# Substitutions in a minibinder against an archaeal HAD hydrolase

A phenylalanine on a surface helix marks this site, with aliphatic side chains beside it and charged ones around the rim. The target is an archaeal HAD hydrolase family protein, possibly one domain of it, and the binder is an 83-residue helical miniprotein. Every structure here, like every gain or loss, is computed rather than measured.

Target: MDIKKFQKIKLLVLDFDGVMTDNKVIVDENGKESVICNRSDGFGIELLKKAGIDVIVISKEKNKVVSARCKKLNIDCIQSIDKKIVVLQKEIEKKNLLVENVCFIGNDINDIECIKFVGIGIAVNDAYEDVKSISDYITRKKGGEGAIREICDLILKK

Starting binder: MSRKLRIIIRLIADIERLERENPGASHESRKALDRVSIFLELLRDEAEAGGASPAMLEKIARQLAAILPEIRAAAEADRRRRQ

Here is the predicted structure of the unmutated complex.
């Protein structure tokens, strides 16, 4: 893949489970769920925002942990959705972007359309093989273990 | 026929031509064709929802027109690799 394509990115779109997290959940006896997120990813997102690059999360997950993490990072969150590709396309149009301005990071089969659609579609290192095979770039880091920070650094690289 | 619809029809024809000229798929060529297929599916879904507005059609046509040079470049590169 031509690394210069990262220079065109104006919007980073993230899946939550398996991208911002390691895809594990702690479930207590009351059904409450907790996840572990990565601090370095959070700092990378902050650096992108300071550089004028927008970051959003699109997730099928309904749990409040998604919106709580996004609120902490001060990024927009679109959750409880059916088809990620429909939401993604509408966000690109709303922001007056072209697909080459968009980078998407995913890990599972429901991310495949989004990865195919954007200018740079990315699979995390521990993504399912079917997702990695159609991605433009596979991170060295796993989901929830710095994969997002790795991409932030590539986007900001001159 | 509106200008935006003519642009979309032209892009579909160009893509079908690129598929005929490029039967072996590089990653770039496959991505370009998959992206067009997804655009067409999204357009169909919008029309079924009762509202492919002129503004929406124009935005979709703009996106398709922006990727067409990349599609053509990928197909040309694939041809050169085969020759």
């Amino acid at each position: 893949m031509d690394i210069k394509k990262f220079q065109k990115i104006k919007l980073l779109v993230l899946d939550f489970d398996g991208v911002m997290t390691d895809n594990k959940v702690i479930v207590d006896e009351n059904g409450k769920e907790s996840v572990i997120c990565n601090r370095s990813d959070g700092f990378g997102i902050e650096l992108l925002k300071k550089a004028g690059i927008d970051v959003i999360v699109i997730s099928k997950e309904k749990n409040k942990v998604v919106s709580a993490r996004c609120k902490k990072l001060n990024i927009d969150c679109i959750q409880s959705i059916d088809k990620k590709i429909v939401v993604l396309q509408k966000e690109i149009e709303k922001k007056n972007l072209l697909v080459e301005n968009v980078c998407f990071i995913g890990n599972d089969i429901n991310d495949i359309e989004c990865i195919k659609f954007v200018g740079i579609g990315i699979a995390v290192n521990d993504a399912y093989e079917d997702v990695k095979s159609i991605s433009d770039y596979i991170t060295r880091k796993k989901g929830g273990e710095g994969a997002i920070r790795e991409i932030c650094d590539l986007i900001l690289k001159k | 026929m509106s200008r935006k619809l003519r642009i979309i029809i032209r892009l579909i024809a160009d893509i079908e031509r690129l598929e005929r000229e490029n039967p072996g798929a590089s990653h770039e060529s496959r991505k370009a064709l998959d992206r067009v297929s997804i655009f067409l599916e999204l357009l169909r879904d919008e029309a079924e929802a009762g509202g492919a507005s002129p503004a929406m059609l124009e935005k979709i046509a703009r996106q398709l027109a922006a990727i067409l040079p990349e599609i053509r470049a990928a197909a040309e590169a694939d041809r050169r690799r085969r020759q």

The binder's second helix lies across target Phe117, and its third runs past target Glu93 and the loop carrying Leu98. Residues named below with numbers up to 70 are the binder's, and those from 83 upward are the target's. The starting binder is the first running best.

## Design 1: H27K, D34T, D45E, A66V

His27 hydrogen-bonds to target Asp136, Asp34 pairs with Lys116, Asp45 grazes Lys83, and Ala66 rests on Leu98. Carrying these substitutions, the modelled complex appears less stable than the running best.

Glu45 gains a salt bridge to Lys83, but the hydrogen bond at 27, the salt bridge at 34 and the packing at 66 disappear. These losses probably outweigh the gain, and the set is dropped.

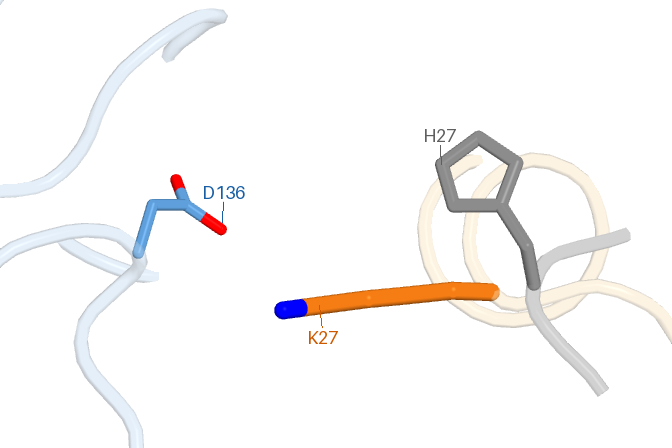
H27K near target Asp136, with the old binder laid onto the new pose; old side chains are gray, new ones orange and target residues blue. Dashes in these pictures mark polar contacts in a single prediction; the discussion ignores those that don't recur across predictions.

## Design 2: I38R, I60T

Ile38 packs against target Ile85, Glu113 and Phe117, while Ile60 has no lasting target contact. The way I see it, the pair is a large predicted loss for binding.

No reliable pose emerges. Arginine may be too long and charged for the largely nonpolar seat of Ile38, though Thr60 could also weaken the fold.

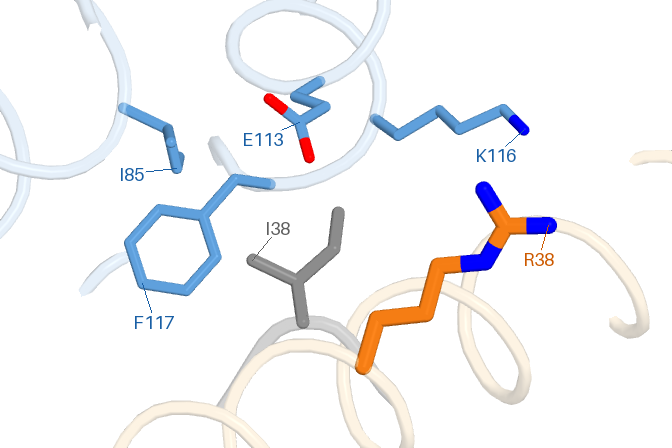
I38R laid onto the earlier pose, with target Ile85, Glu113, Lys116 and Phe117.

## Design 3: R3E, R35I, K59R

Arg3 is off the interface, and Lys59 leans on target Glu93. Arg35 touches Val99 and Phe117 and hydrogen-bonds to the backbone of Phe117 and Val118. With these substitutions, predicted binding appears enhanced, and this becomes the running best.

Ile35 keeps only the Phe117 contact, Arg59 adds a salt bridge to Glu93, and Asp34 loses its bridge to Lys116. A compact hydrophobe plausibly suits the aromatic ring, but its share of the gain is not isolated.

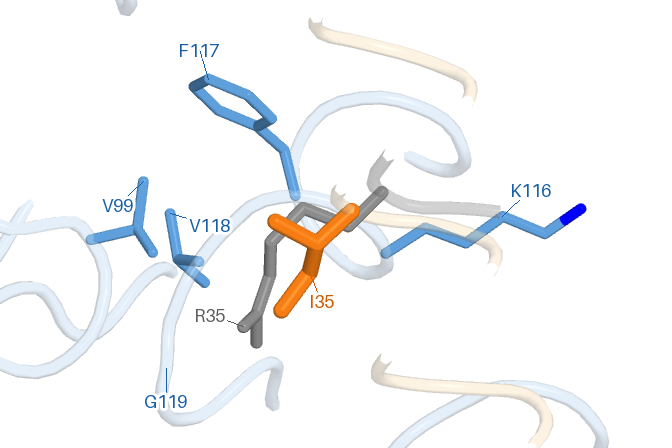
R35I with target Val99, Lys116, Phe117, Val118 and Gly119.

## Design 4: I35F, L42I, R59K

Ile35 and Leu42 both touch target Phe117, Leu42 also meets Gln89, and Arg59 pairs with Glu93. The prediction places this design far below the running best.

Phe35 adds Val99, Ile42 keeps both partners, Lys59 retains the salt bridge, and Asp34 regains its own. The contacts do not explain the drop.

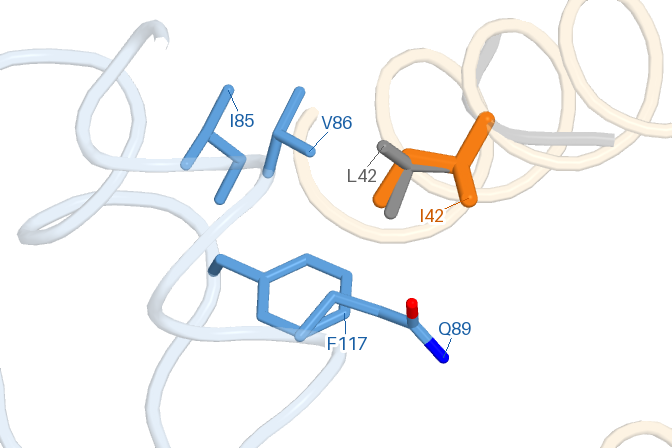
L42I with target Ile85, Val86, Gln89 and Phe117.

## Design 5: D34M, I38V, F39P, E70P

Asp34 touches target Lys116, Ile38 and Phe39 flank Phe117, and Glu70 pairs with target Lys5, an exception to the numbering guide. These substitutions presumably make the binder far inferior to the running best in predicted binding.

The complex cannot be placed with confidence. Proline lacks the amide hydrogen a helix needs, so introducing it into both contacting helices likely distorts them.

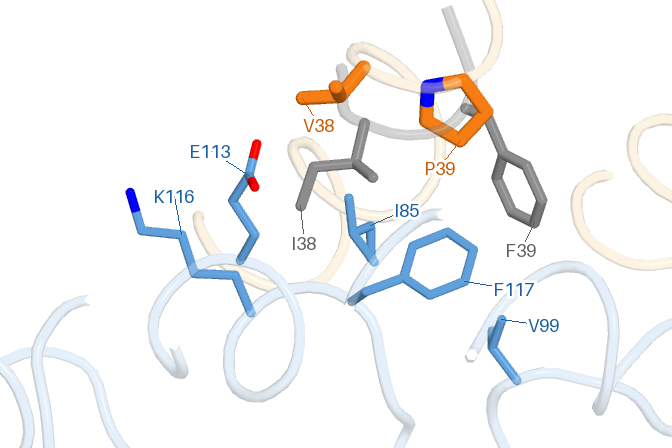
I38V and F39P laid onto the earlier pose, with target Ile85, Val99, Glu113, Lys116 and Phe117.

## Design 6: K31L, I38A, R59K

Lys31 hydrogen-bonds to the backbone of target Ile115, Lys116 and Val118 and pairs with Asp136. Ile38 sits against Phe117, and Arg59 bridges to Glu93. The modelled complex appears much less stable than the running best.

Its pose is uncertain. Leucine cannot donate hydrogen bonds to the carbonyls at the end of the target helix, and alanine probably leaves a gap beside Phe117.

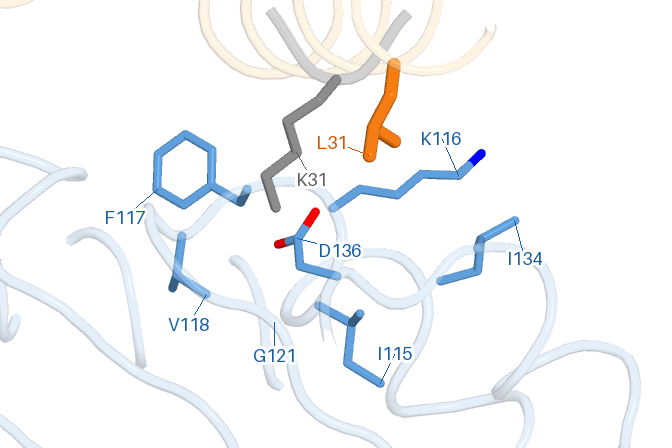
K31L laid onto the earlier pose, with target Ile115, Lys116, Val118 and Asp136.

## Design 7: I35N, I38E, F39Y, R62E

Ile35, Ile38 and Phe39 surround target Phe117, while Arg62 hydrogen-bonds to Asn96 and touches Leu98. I read this set as a large loss for predicted binding.

No trustworthy arrangement results. The nonpolar cluster turns polar, and Glu38 would sit near target Glu113, so poorer packing and repulsion are both plausible.

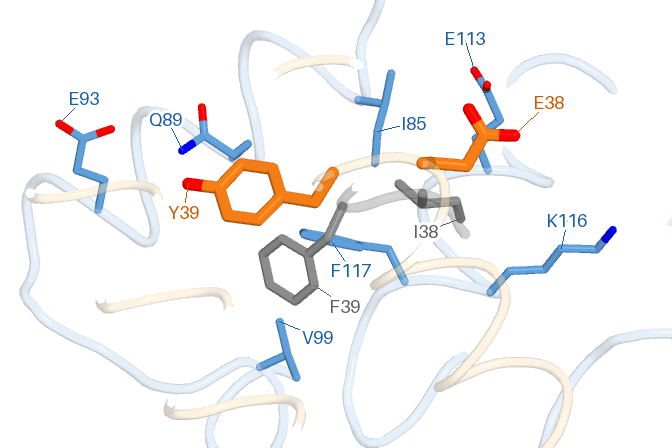
I38E and F39Y laid onto the earlier pose, with target Ile85, Val99, Glu113 and Phe117.

## Design 8: H27Y, I38L, R59K

His27 bonds to target Asp136, Ile38 nestles between Ile85 and Phe117, and Arg59 pairs with Glu93. With these substitutions, computed binding appears sharply diminished.

The pose is unreliable. Leucine preserves hydrophobicity, so branching may matter at 38, but the bulkier Tyr27 could equally be responsible.

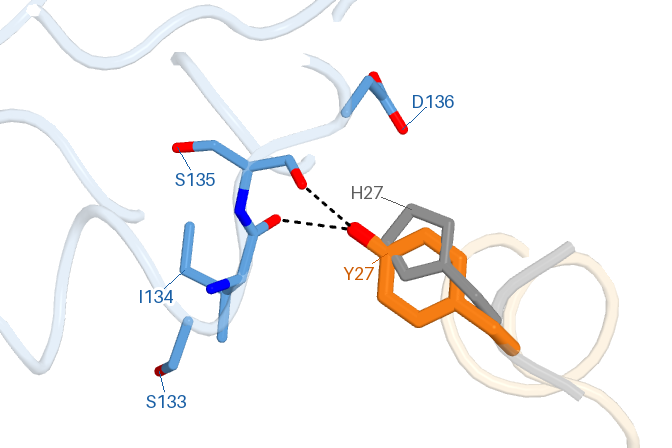
H27Y with target Ser133, Ile134, Ser135 and Asp136.

## Design 9: D34N, R59N

Asp34 touches target Lys116, and Arg59 forms a salt bridge with Glu93. The prediction puts this pair above the running best, which it replaces.

Both asparagines keep their partners, though the salt bridge is gone. That exposed charge pair seems dispensable, perhaps because water competes for it. The contacts leave the gain itself unexplained.

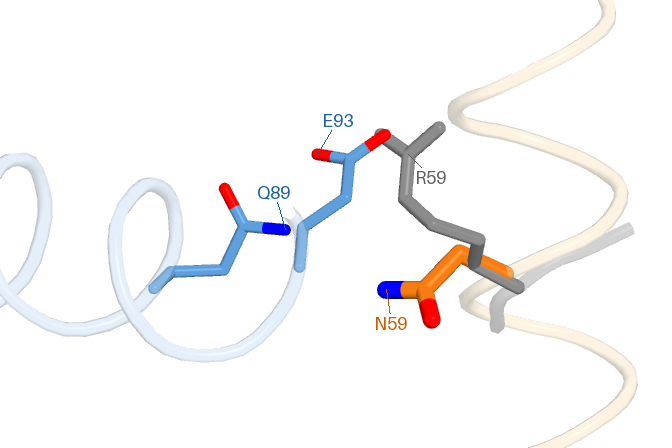
R59N with target Gln89 and Glu93.

## Design 10: H27L, M56Y, R62K, A66E

His27 and Arg62 hydrogen-bond to target Asp136 and Asn96 respectively, Met56 brushes Glu93, and Ala66 lies on Leu98. For predicted binding, this design is far inferior to the running best.

Both hydrogen bonds vanish, Tyr56 only skims Gln89 and Glu93, and Glu66 approaches target Glu100. Lost polar anchors and added repulsion probably combine.

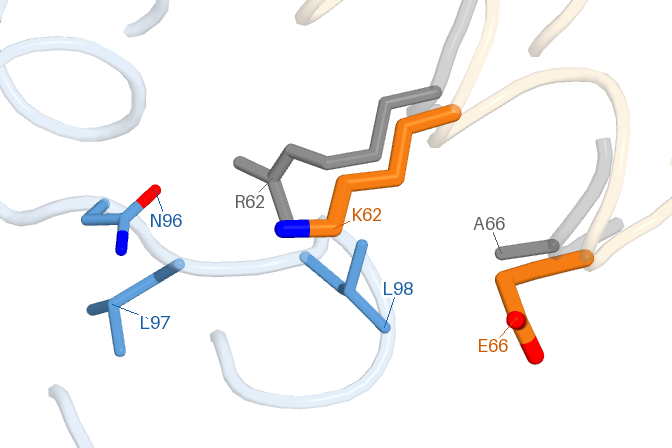
R62K and A66E with target Asn96, Leu97 and Leu98.

## Design 11: P23G, S29L, F39Q

Pro23, in a loop, and Ser29 make no sustained target contact, while Phe39 packs against target Val99 and Phe117. The modelled complex appears less stable than the running best, so the set is dropped.

Gln39 keeps Phe117 but loses Val99, and Leu42 trades Val86 for Ile85. Glycine may loosen the loop, although the contacts single out no cause.

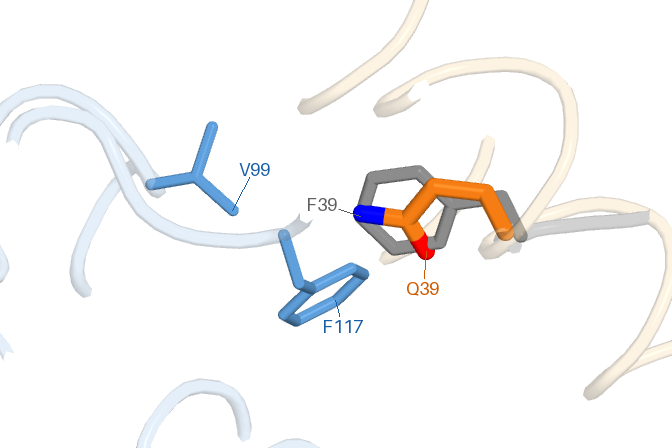
F39Q with target Val99 and Phe117.

## Design 12: E28Q, N34M, F39E, N59Y

Glu28 is off the interface, Asn34 touches target Lys116, Phe39 covers Val99 and Phe117, and Asn59 meets Glu93. As I see it, the predicted loss is large.

No dependable pose is found. Burying a carboxylate against Val99 and Phe117 is likely costly, though the other substitutions may contribute.

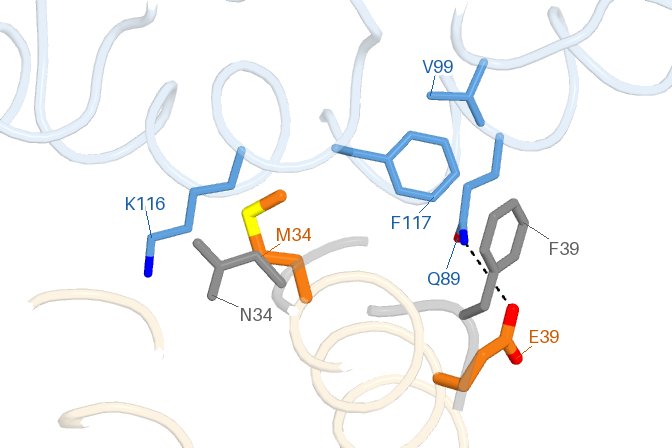
N34M and F39E with target Gln89, Val99, Lys116 and Phe117.

## Design 13: L18I, S29L, F39Q, A61R

Of these four binder residues, only Phe39 holds steady contacts, with target Val99 and Phe117. Predicted binding appears enhanced, making this the running best.

Gln39 stays on Phe117, Leu42 picks up Ile85, and the Met56 backbone hydrogen-bonds to Glu93. Design 11 shares S29L, F39Q and these contacts, so the difference points to keeping Pro23 or adding Ile18 and Arg61, presumably acting through the fold.

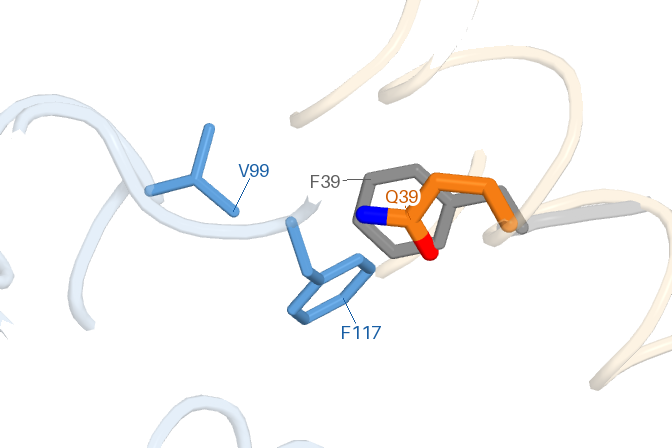
F39Q beside target Val99 and Phe117.

## Design 14: N59Y, Q63W

Asn59 touches target Glu93. Gln63 hydrogen-bonds to the backbone of Leu97 and Val99 and lies against Leu98. The computed result falls far below the running best.

Tyr59 still meets Glu93, but Trp63 loses hold of the loop, Leu42 leaves Phe117, and the Met56 bond breaks. Glutamine's amide can both donate and accept hydrogen bonds, which a bulky indole probably cannot reproduce here.

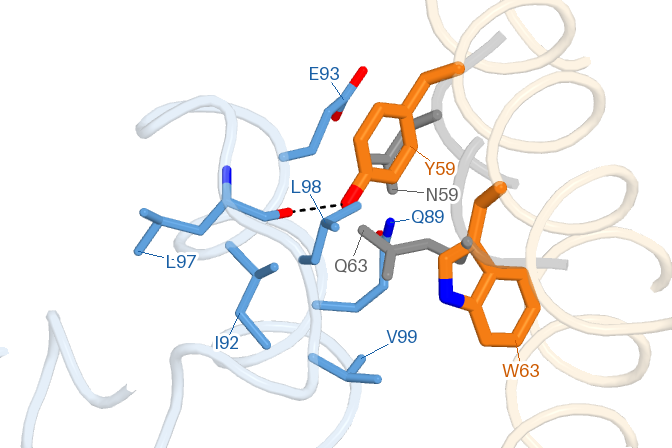
N59Y and Q63W with target Glu93, Leu97, Leu98 and Val99.

## Design 15: M56V, R62M, A66T

The Met56 backbone bonds to target Glu93, Arg62 bonds to Asn96, and Ala66 touches Leu98. These substitutions presumably leave predicted binding far weaker than in the running best.

Both bonds disappear, and Thr66 only grazes Leu98 and Glu100. Methionine offers no hydrogen-bond donor, and two β-branched residues may also strain the third helix.

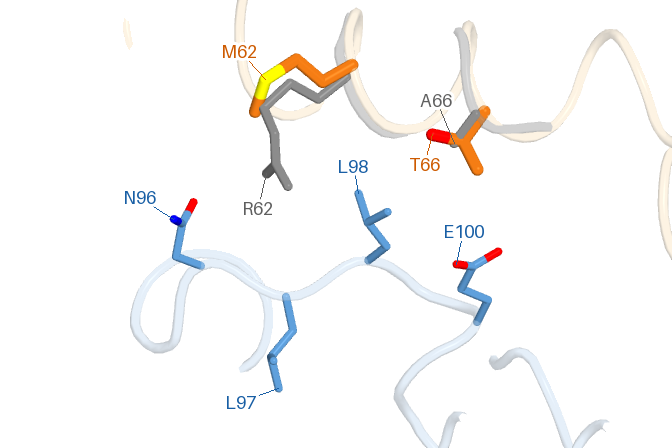
R62M and A66T with target Asn96, Leu97, Leu98 and Glu100.

## Design 16: K31Y, R62M

Lys31 engages three target backbone carbonyls and Asp136, while Arg62 bonds to Asn96. Carrying this pair, the modelled complex appears much less stable than the running best.

The binder finds no convincing position. Tyrosine likely cannot replace a positive ammonium group among those oxygens, and Met62 removes a second polar anchor.

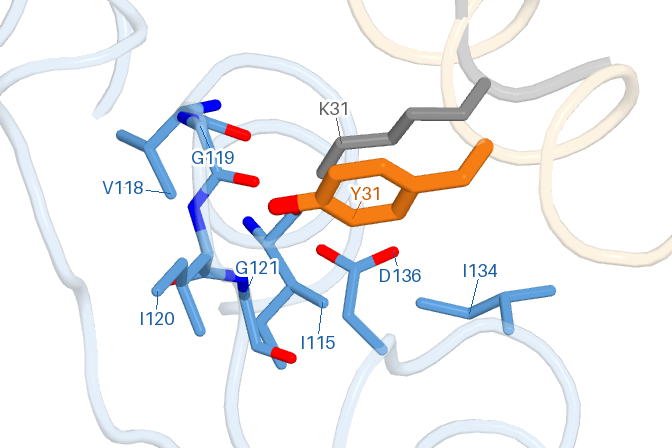
K31Y laid onto the earlier pose, with target Ile115, Val118, Gly119 and Asp136.

## Design 17: I35M, E41L, N59Y, R62H

Ile35 packs against target Val99 and Phe117, Glu41 sits near the like-charged Glu113, Asn59 touches Glu93, and Arg62 bonds to Asn96. I take this as a large predicted loss.

The pose is too uncertain to read. Any relief of repulsion at 41 may be outweighed by a floppier side chain at 35 or a shorter one at 62.

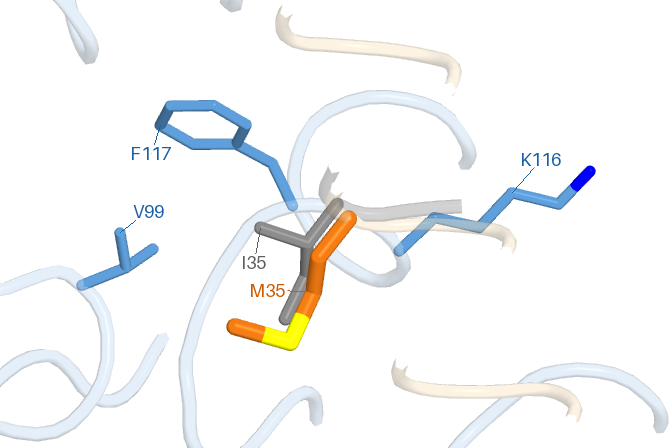
I35M with target Val99, Lys116 and Phe117.

## Design 18: K4Q, N34D, S37E

Asn34 rests on target Lys116, while Lys4 and Ser37 have no persistent target contact. With these substitutions, predicted binding appears enhanced, and they are kept.

Asp34 only brushes Lys116, and Gln4 and Glu37 stay off the interface. Added negative charge in the vicinity of Lys116 might help, but no new contact accounts for the gain.

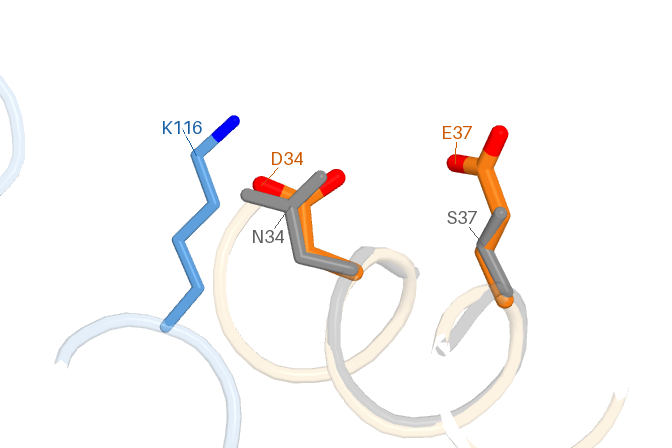
N34D and S37E with target Lys116.

## What the predictions favor

Design 18 is the overall best, with a confidently modelled interface and predicted binding far better than the start. It carries R3E, K4Q, L18I, S29L, R35I, S37E, F39Q, R59N and A61R.

Final binder: MSEQLRIIIRLIADIERIERENPGASHELRKALDIVEIQLELLRDEAEAGGASPAMLENIRRQLAAILPEIRAAAEADRRRRQ

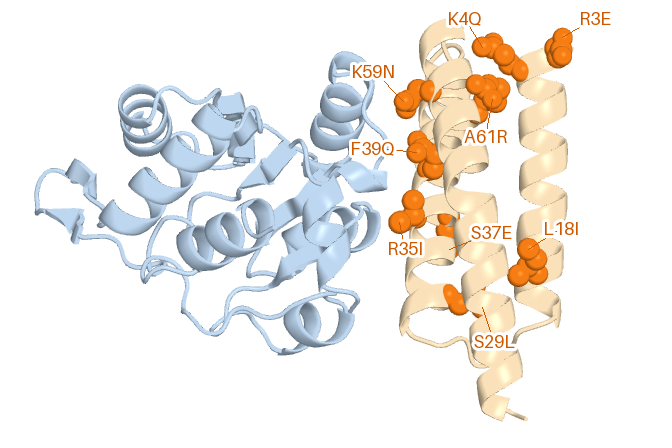
The final complex, with the target pale blue, the binder pale orange and changed side chains as orange spheres.

The predictions favor aliphatic side chains around target Phe117: Ile35, Ile38 and Leu42, which also reach Val99, Ile85 and Val86. Every design that replaces Ile38 loses a reliable pose. Neutral glutamine is tolerated at 39, and positions 34 and 59 manage without salt bridges.

Polar anchors frame this patch. Binder Lys31 supplies a positive donor for the target's helix end and Asp136, and His27 also bonds to Asp136. Along the target loop, the models favor Arg62 for Asn96, the Gln63 amide for the backbone, and a small Ala66 against Leu98.

Since substitutions always come in groups, the warnings are inferences: avoid charge at 38 and 39, prolines within the contacting helices, added acid near target Glu100, and bulky or nonpolar replacements for the polar anchors.